# Side-chain replacements in a nanobody against an Inovirus Gp2 family protein

The starting design is a 118-residue nanobody (VHH) that sits against loops and helices of an Inovirus Gp2 family protein from Gammaproteobacteria, using its three CDR loops and part of its framework. All structures and binding outcomes here are computed predictions, not measurements.

Target sequence: MRRRHPDNTHLTYHHSGPWNGYEVQLQRGPLFIPYLERIHQTMHRAIHSQASTMAVRVDLNLPENGYVQSGDWFGSFIRSLKEQVDAELERRKREGRWVPDCKLGYIGVEEKVGGQQVHYHACLFLNGEIYRGLGEFPTGRGFDPDVLGDPRAERADSLAKKIVMAWARALGMTMREAAGLVHFPTGGVYRLRRSSAGFEATEAGLFNRLSYLAKAQSKRFGRGGRNIRYSRAG

Starting binder: EVQLVESGGGVVQPGGSLRLSCAASGFTFSLKLMYWYRQAAGIERELIATINTLGRTLYVDSVKGRFTISRDNSENTMYLQMNSLRAEDTGLYYCARIDDDNPNADYWGQGTLVTVSS

Predicted structure:
């Protein structure tokens, strides 16, 4: 068993058993300990920055043909989603509603497997008093990425649509074109309130879910040997 | 200030051709999806075509095979080549930048008139 990554020696391995008292996912091989630490810190900060936190697991994919605009896809995704959330909050304020702060928290890791395209495993953190769920998905009967839909009738008015639109903007395509490239895993929405009786079980379940992002397998290392992205406290 | 200015409209016989242009300013044109709409008298504006930032195009069925949308990012200009024009293509043609979340961030040109007279 290797104690650390051969080319990025700061990335020490966790091979078996719980980590920091958490049950973690080891079915795809060892986990990077520095990634587990960052995931834990980011999750903990999000949970403690507001009374209620909504956490959303999402996977972001590139199209198989590989034809997308170049750039920092994950960074662009986060900026677009933040802009959409901020615009929603400003709209609610202009309508005379009281609106708590909602700072977008996130963690994301880049992965690549063999001849497949790069993809991202992410978790988004939002104020659970503002977003109570994903809402309507930009999918369903008749939603065909090759059929032109009027964007005025297909506004990103739910959280799921905002997420898909953020990815669409990052790739330079329509929401219909991007909808099949964004995956919302089953059971991937967590609602956490520290005052709730079930908080500890939910928090442990979320960290178990997010430990998958720390797997050493399929990580692509570019400049500086880093492929993890995360929000700072705020 | 975002501005969209259409040109190239005119009077044409059925079966004829026109090329419309949309000059864009006040935003990073190469990073935005662009749209063509048209409006016949007494009808709401209808979407006819879109082009993404990489040049992929989509059309409504009524114009497929006859109309071609294109863009020149170095000139900040979008085009609509209209061939095999029909009387029902008569109307005001608008280029648009549509915000998928906020309708107050939608921008429209003033429109250019296309008349197909028989």
């Amino acid at each position: 068993m290797r104690r650390r990554h051969p080319d990025n020696t700061h990335l020490t391995y966790h091979h078996s058993g719980p980590w920091n008292g958490y049950e973690v996912q080891l079915q795809r091989g060892p986990l990077f300990i520095p990634y587990l630490e960052r995931i834990h810190q980011t999750m903990h900060r999000a949970i403690h920055s507001q009374a209620s936190t909504m956490a959303v697991r999402v996977d972001l994919n590139l199209p198989e043909n590989g034809y997308v605009q170049s750039g920092d896809w994950f960074g662009s995704f986060i900026r677009s989603l933040k802009e959409q959330v901020d615009a929603e909050l400003e709209r609610r304020k202009r309508e005379g509603r009281w609106v708590p702060d909602c700072k977008l928290g996130y963690i994301g890791v880049e992965e690549k497997v063999g001849g497949q395209q790069v993809h991202y495993h992410a978790c988004l953190f939002l104020n659970g008093e503002i977003y109570r769920g994903l809402g309507e998905f930009p999918t369903g009967r008749g939603f065909d990425p090759d059929v032109l839909g009027d964007p005025r009738a297909e506004r990103a008015d739910s959280l799921a649509k905002k997420i898909v639109m953020a990815w669409a903007r990052a790739l330079g395509m329509t929401m219909r074109e991007a909808a099949g490239l964004v995956h919302f895993p089953t059971g991937g929405v967590y609602r956490l309130r520290r005052s709730s009786a079930g908080f500890e079980a939910t928090e442990a379940g979320l960290f178990n879910r997010l430990s998958y992002l720390a797997k050493a397998q399929s990580k692509r290392f570019g400049r500086g040997g880093r492929n993890i992205r995360y929000s700072r406290a705020g | 200030e975002v501005q969209l200015v259409e040109s190239g409209g005119g009077v044409v016989q059925p079966g004829g051709s026109l090329r419309l242009s949309c000059a864009a300013s006040g935003f990073t044109f190469s990073l935005k999806l662009m749209y063509w709409y048209r409006q016949a008298a007494g009808i709401e504006r209808e979407l006819i075509a879109t082009i993404n930032t990489l040049g992929r195009t989509l059309y409504v069925d009524s114009v497929k095979g006859r109309f071609t949308i294109s863009r020149d990012n170095s000139e900040n200009t979008m085009y609509l080549q209209m061939n095999s024009l029909r009387a029902e293509d008569t109307g005001l043609y608008y280029c648009a930048r549509i915000d998928d979340d906020n309708p107050n961030a939608d921008y429209w040109g003033q429109g250019t008139l296309v008349t197909v007279s028989s």

Numbering runs sequentially along each chain and follows no antibody scheme. The binder's framework residues Y37, L47 and W108 lie against the target's L148–R152 stretch, alongside Y35 of CDR1 and I98 of CDR3. CDR2 reaches target Y67–Q69, G172 and E177, while the aspartates of CDR3 face positively charged target side chains.

Each mutant is built on the running best and compared with it.

## Y35→V

Predicted affinity falls sharply with Y35→V in CDR1. The tyrosine rests against target P151, and with valine the binder has no reliable placement. Aromatic rings stack well on proline, and the short valine probably cannot reach it. Y35 stays.

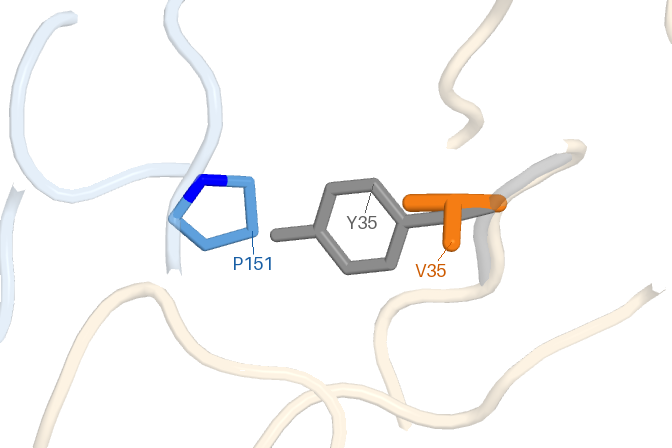
Y35→V beside target P151, overlaid on the earlier pose, with the old side chain gray, the new one orange and target residues blue. In every panel, a dashed line is a polar contact in that particular model; the discussion ignores those that don't recur across predictions.

## L54→Y and D99→T

The mutant combining L54→Y in CDR2 with D99→T in CDR3 ranks far lower and is dropped. L54 lies against target Y67, V68 and Q69, while D99 forms a salt bridge with target R169 and a backbone hydrogen bond to R155. No dependable pose emerges. Either the bulkier ring or the lost charge could be responsible.

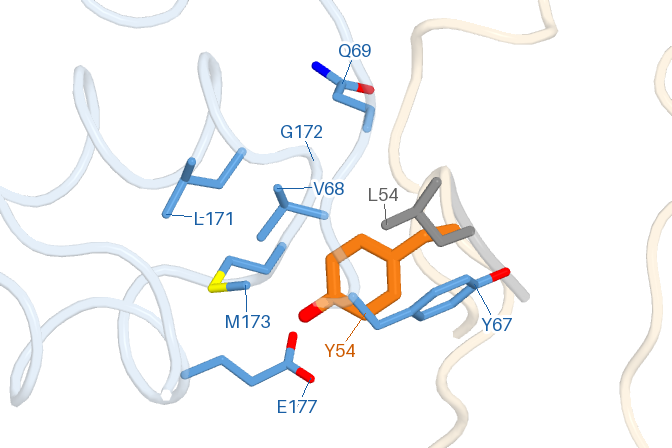
L54→Y overlaid on the earlier pose, near target Y67, V68 and Q69.

## L33→Y and D106→V

Together, L33→Y in CDR1 and D106→V in CDR3 are expected to hurt. L33 touches target M173 and T174, and D106 pairs with target R155. The new contacts are uncertain, but tyrosine may crowd its site, and valine cannot form a salt bridge. The starting design remains the running best.

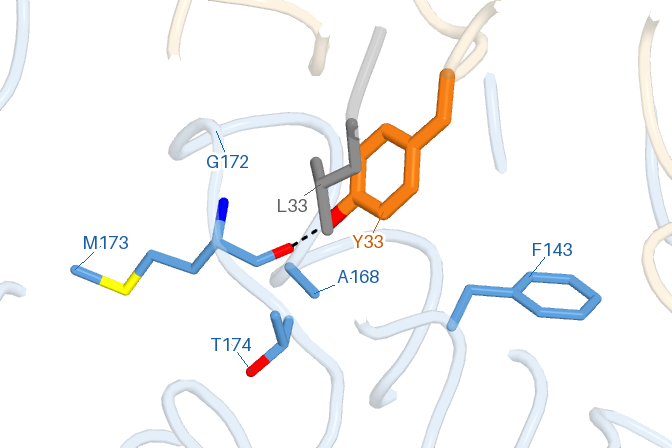
L33→Y with target G172, M173 and T174.

## D101→Q

With D101→Q in CDR3, predicted affinity rises. The aspartate's salt bridges to target R91 and K162 give way to glutamine packing against target Q84. Nearby, binder D100 takes over from D99 as the partner of target R169, and binder P103 settles against target R155.

Exposed salt bridges often contribute little, because water already stabilizes the separate charges, so giving these up may let the loop sit better. This mutant becomes the running best.

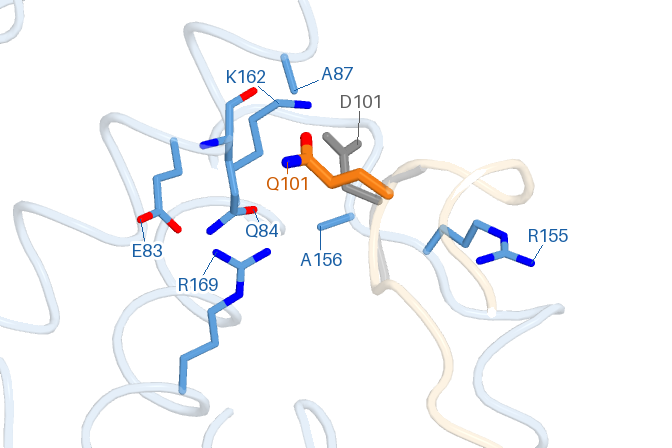
D101→Q among target Q84, R155, K162 and R169.

## D99→Y

The CDR3 replacement D99→Y scores far below the running best. There, D99 hydrogen-bonds through its backbone to target R155, whereas the mutant cannot be placed with confidence. Tyrosine has the same backbone atoms, so its bulk, or the loss of negative charge near target R155 and R169, is the likelier cause. D99 is kept.

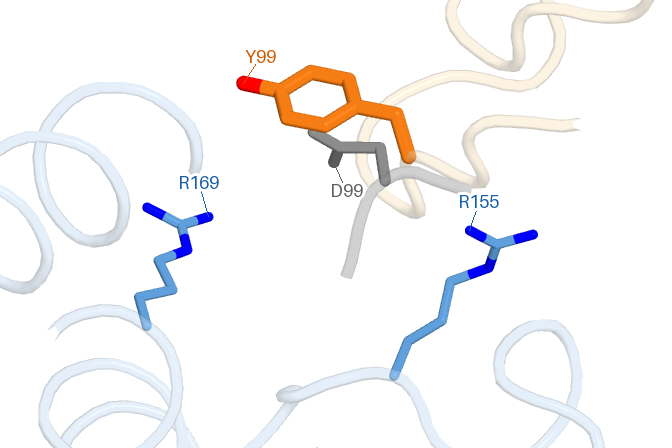
D99→Y overlaid on the earlier pose, with target R155 and R169.

## N52→T and Q101→Y

Predicted affinity decreases when N52→T in CDR2 accompanies Q101→Y in CDR3. N52 only grazes the target, while T52 hydrogen-bonds to the backbone of target G172 and packs against G172 and M173. Position 101 moves from target Q84 to E88, R91 and D157.

Elsewhere, binder T53 loses its backbone-to-backbone bond with G172 but gains a bond to the backbone of target R169, and binder L33 leaves M173. Binder K32 pairs with target E83 but also approaches the like-charged R169. The disruptions may outweigh the new contacts, and neither replacement is kept.

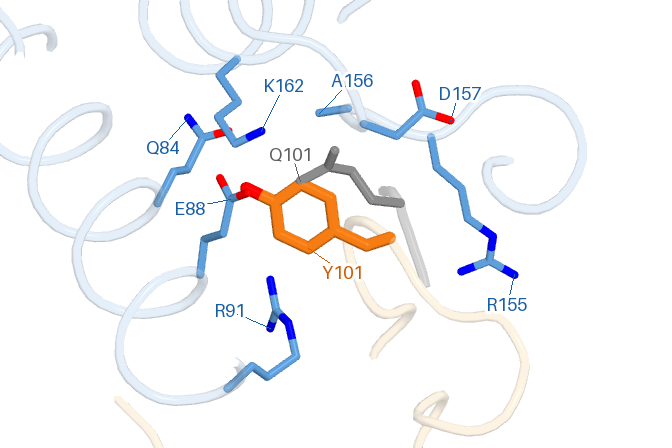
Q101→Y near target Q84, E88, R91 and D157, with the old binder overlaid on the new pose.

## D106→N

D106→N in CDR3 is expected to hurt badly. The aspartate forms a salt bridge with target R155, and the mutant finds no convincing pose. Asparagine has nearly the same shape but is neutral, which suggests that the charge itself matters here. D106 stays.

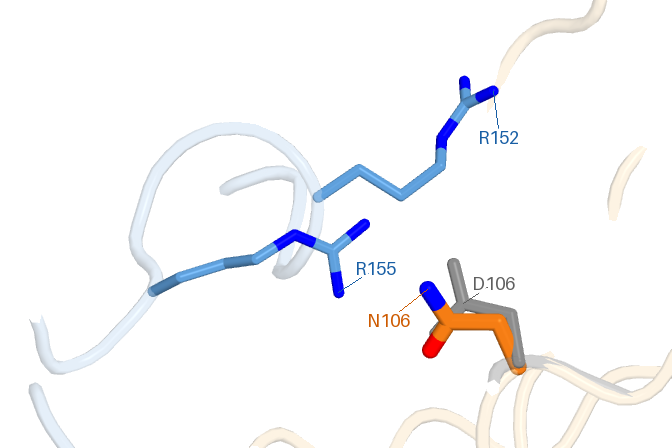
D106→N overlaid on the earlier pose, beside target R152 and R155.

## I98→G

A steep fall in predicted affinity follows I98→G in CDR3. Isoleucine nestles against target P151 and R152; with glycine, the binder's position is unresolved. Removing the side chain probably leaves a gap and loosens the loop, so I98 is retained.

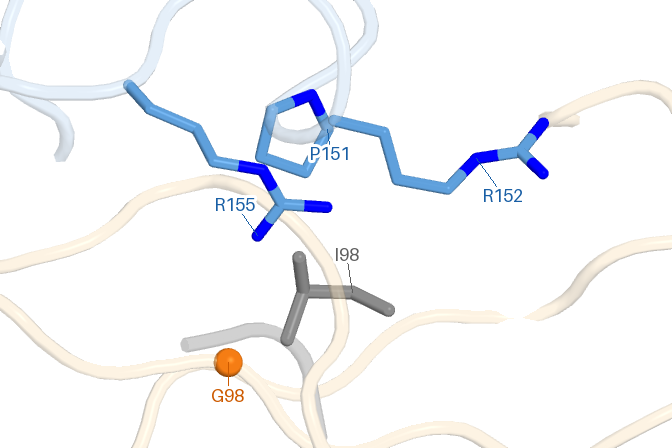
I98→G overlaid on the earlier pose, with target P151, R152 and R155.

## N52→Y and I98→W

With N52→Y in CDR2 and I98→W in CDR3, the mutant ranks much lower and is set aside. N52 sits at the edge of target G172, M173 and E177, and I98 already covers P151 and R152. Either large ring might overfill its space, but there is no trustworthy pose to show it.

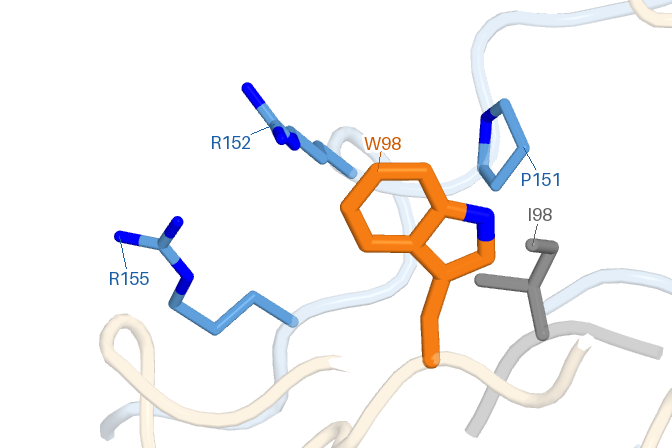
I98→W beside target P151, R152 and R155.

## L31→K

Predicted affinity decreases greatly with L31→K in CDR1, leaving the running best unchanged. Leucine only brushes target Q69, and the mutant has no reliable placement. So slight a contact does not explain so large an effect.

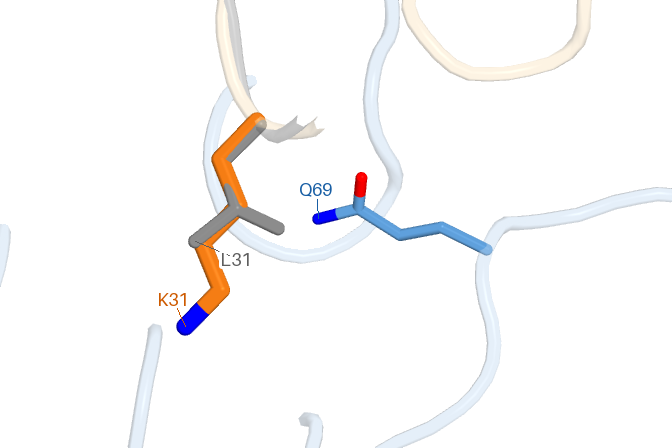
L31→K overlaid on the earlier pose, near target Q69.

## L31→K and Q101→Y

Combining L31→K with Q101→Y gives a mutant that scores above the running best. K31 makes only glancing contact with target Q69 and S70. Where Q101 meets target Q84, Y101 lies against A87 and E88 and hydrogen-bonds to E88, offering both a broad ring and a polar tip.

This mutant differs from the previous one only at position 101, so tyrosine is expected to help when K31 is present. Yet it ranks lower alongside T52, so its value may depend on the rest of the binder. Both replacements carry forward.

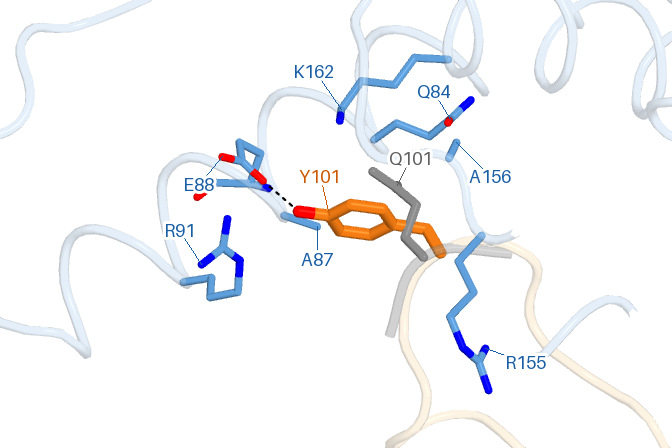
Q101→Y with target Q84, A87 and E88.

## L54→M and I98→E

The pairing of L54→M in CDR2 with I98→E in CDR3 scores far below the new running best. L54 covers target Y67–Q69 and makes a backbone hydrogen bond to Y67, while I98 leans on target P151 and R152. The mutant's contacts cannot be assigned. Burying a charge against proline is a plausible cost, though methionine may also contribute. Neither is kept.

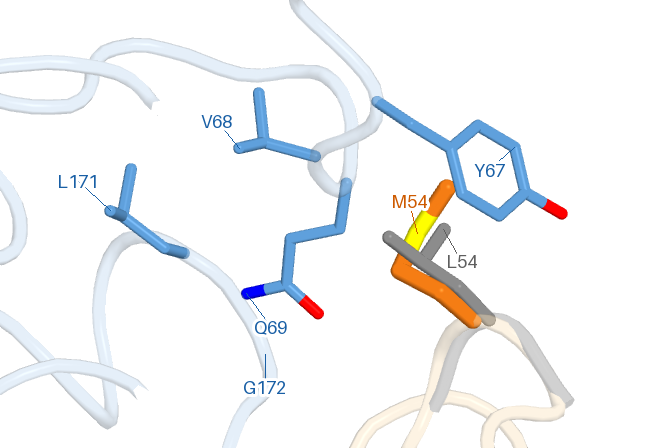
L54→M overlaid on the earlier pose, beside target Y67, V68 and Q69.

## L54→V

Predicted affinity increases with L54→V in CDR2. Valine still packs against target Y67 and V68, but gives up Q69 and the backbone bond to Y67. Binder L33 gains contact with target G172. The shorter hydrophobic side chain may let the neighboring loops settle more snugly. V54 joins the running best.

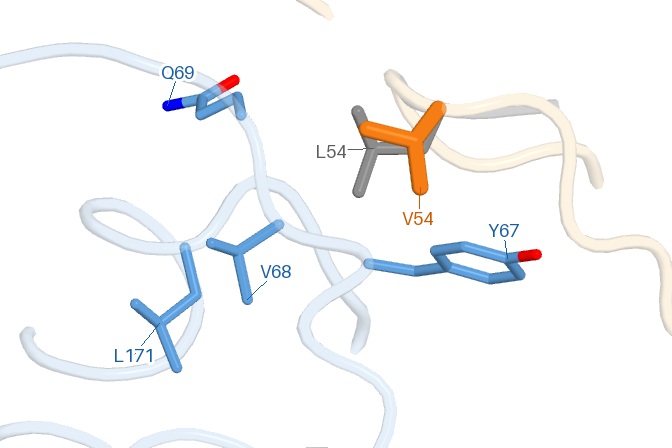
L54→V among target Y67, V68, Q69 and L171.

## L33→E and N102→Y

Making L33→E in CDR1 with N102→Y in CDR3 sends predicted affinity far down. L33 rests on target G172, M173 and T174, whereas N102 scarcely reaches target R155. No clear pose results. Glutamate probably suits the methionine-containing patch poorly, but its effect cannot be separated from the tyrosine's. Both are discarded.

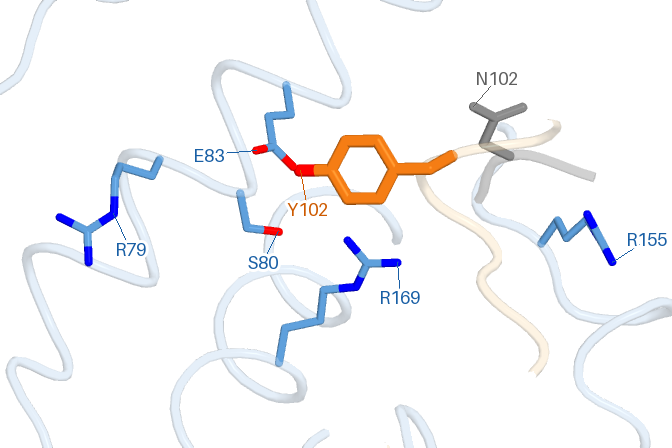
N102→Y overlaid on the earlier pose, near target E83, R155 and R169.

## T50→F and R56→Q

The CDR2 replacements T50→F and R56→Q together rank far lower and are not adopted. T50 touches target L148, while R56 forms salt bridges with target D146 and E177 and hydrogen-bonds to the backbone of P145. The mutant's placement is uncertain. Phenylalanine may crowd L148, and neutral glutamine cannot balance the acidic side chains.

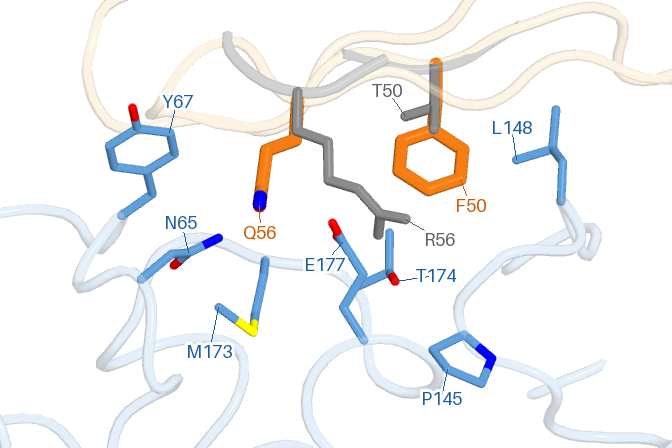
R56→Q and T50→F overlaid on the earlier pose, with target P145, L148 and E177.

## The final design

The overall best carries L31→K, L54→V and D101→Y relative to the start, and it ranks far higher.

Final binder: EVQLVESGGGVVQPGGSLRLSCAASGFTFSKKLMYWYRQAAGIERELIATINTVGRTLYVDSVKGRFTISRDNSENTMYLQMNSLRAEDTGLYYCARIDDYNPNADYWGQGTLVTVSS

Its interface is confidently predicted. Here binder Y101 packs against target E83, Q84 and R169 and hydrogen-bonds to E83 and R169. Its partners vary between designs, so no single contact should be taken as its explanation.

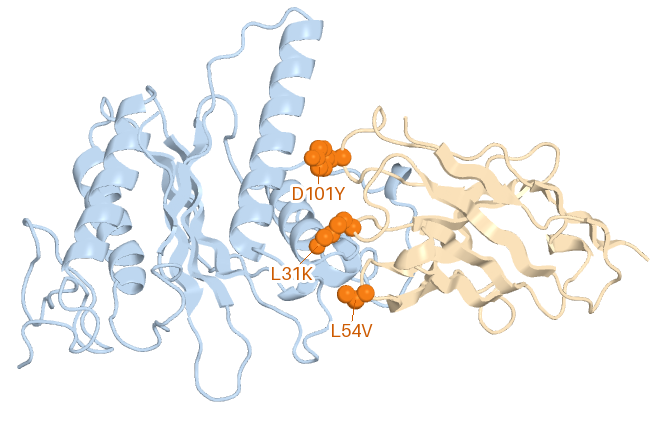
The whole final complex, with the target pale blue, the binder pale orange and side chains that differ from the start as orange spheres.

## What this target wants from a binder

The predictions favor close packing around target P151, with an aromatic ring at binder position 35 and a medium-sized hydrophobic side chain at 98. They also favor aspartates at binder positions 99 and 106, facing target R169 and R155. At binder position 101 they prefer a neutral side chain that can pack and hydrogen-bond, with tyrosine best alongside K31. At 54, compact valine ranks above leucine.

Binder L33 on target M173, a small T50 beside target L148, and a positive R56 between target D146 and E177 also look worth keeping, although that evidence comes only from paired replacements.

The predictions disfavor shrinking binder positions 35 or 98, neutralizing 106, placing tyrosine at 99, and introducing K31 without Y101.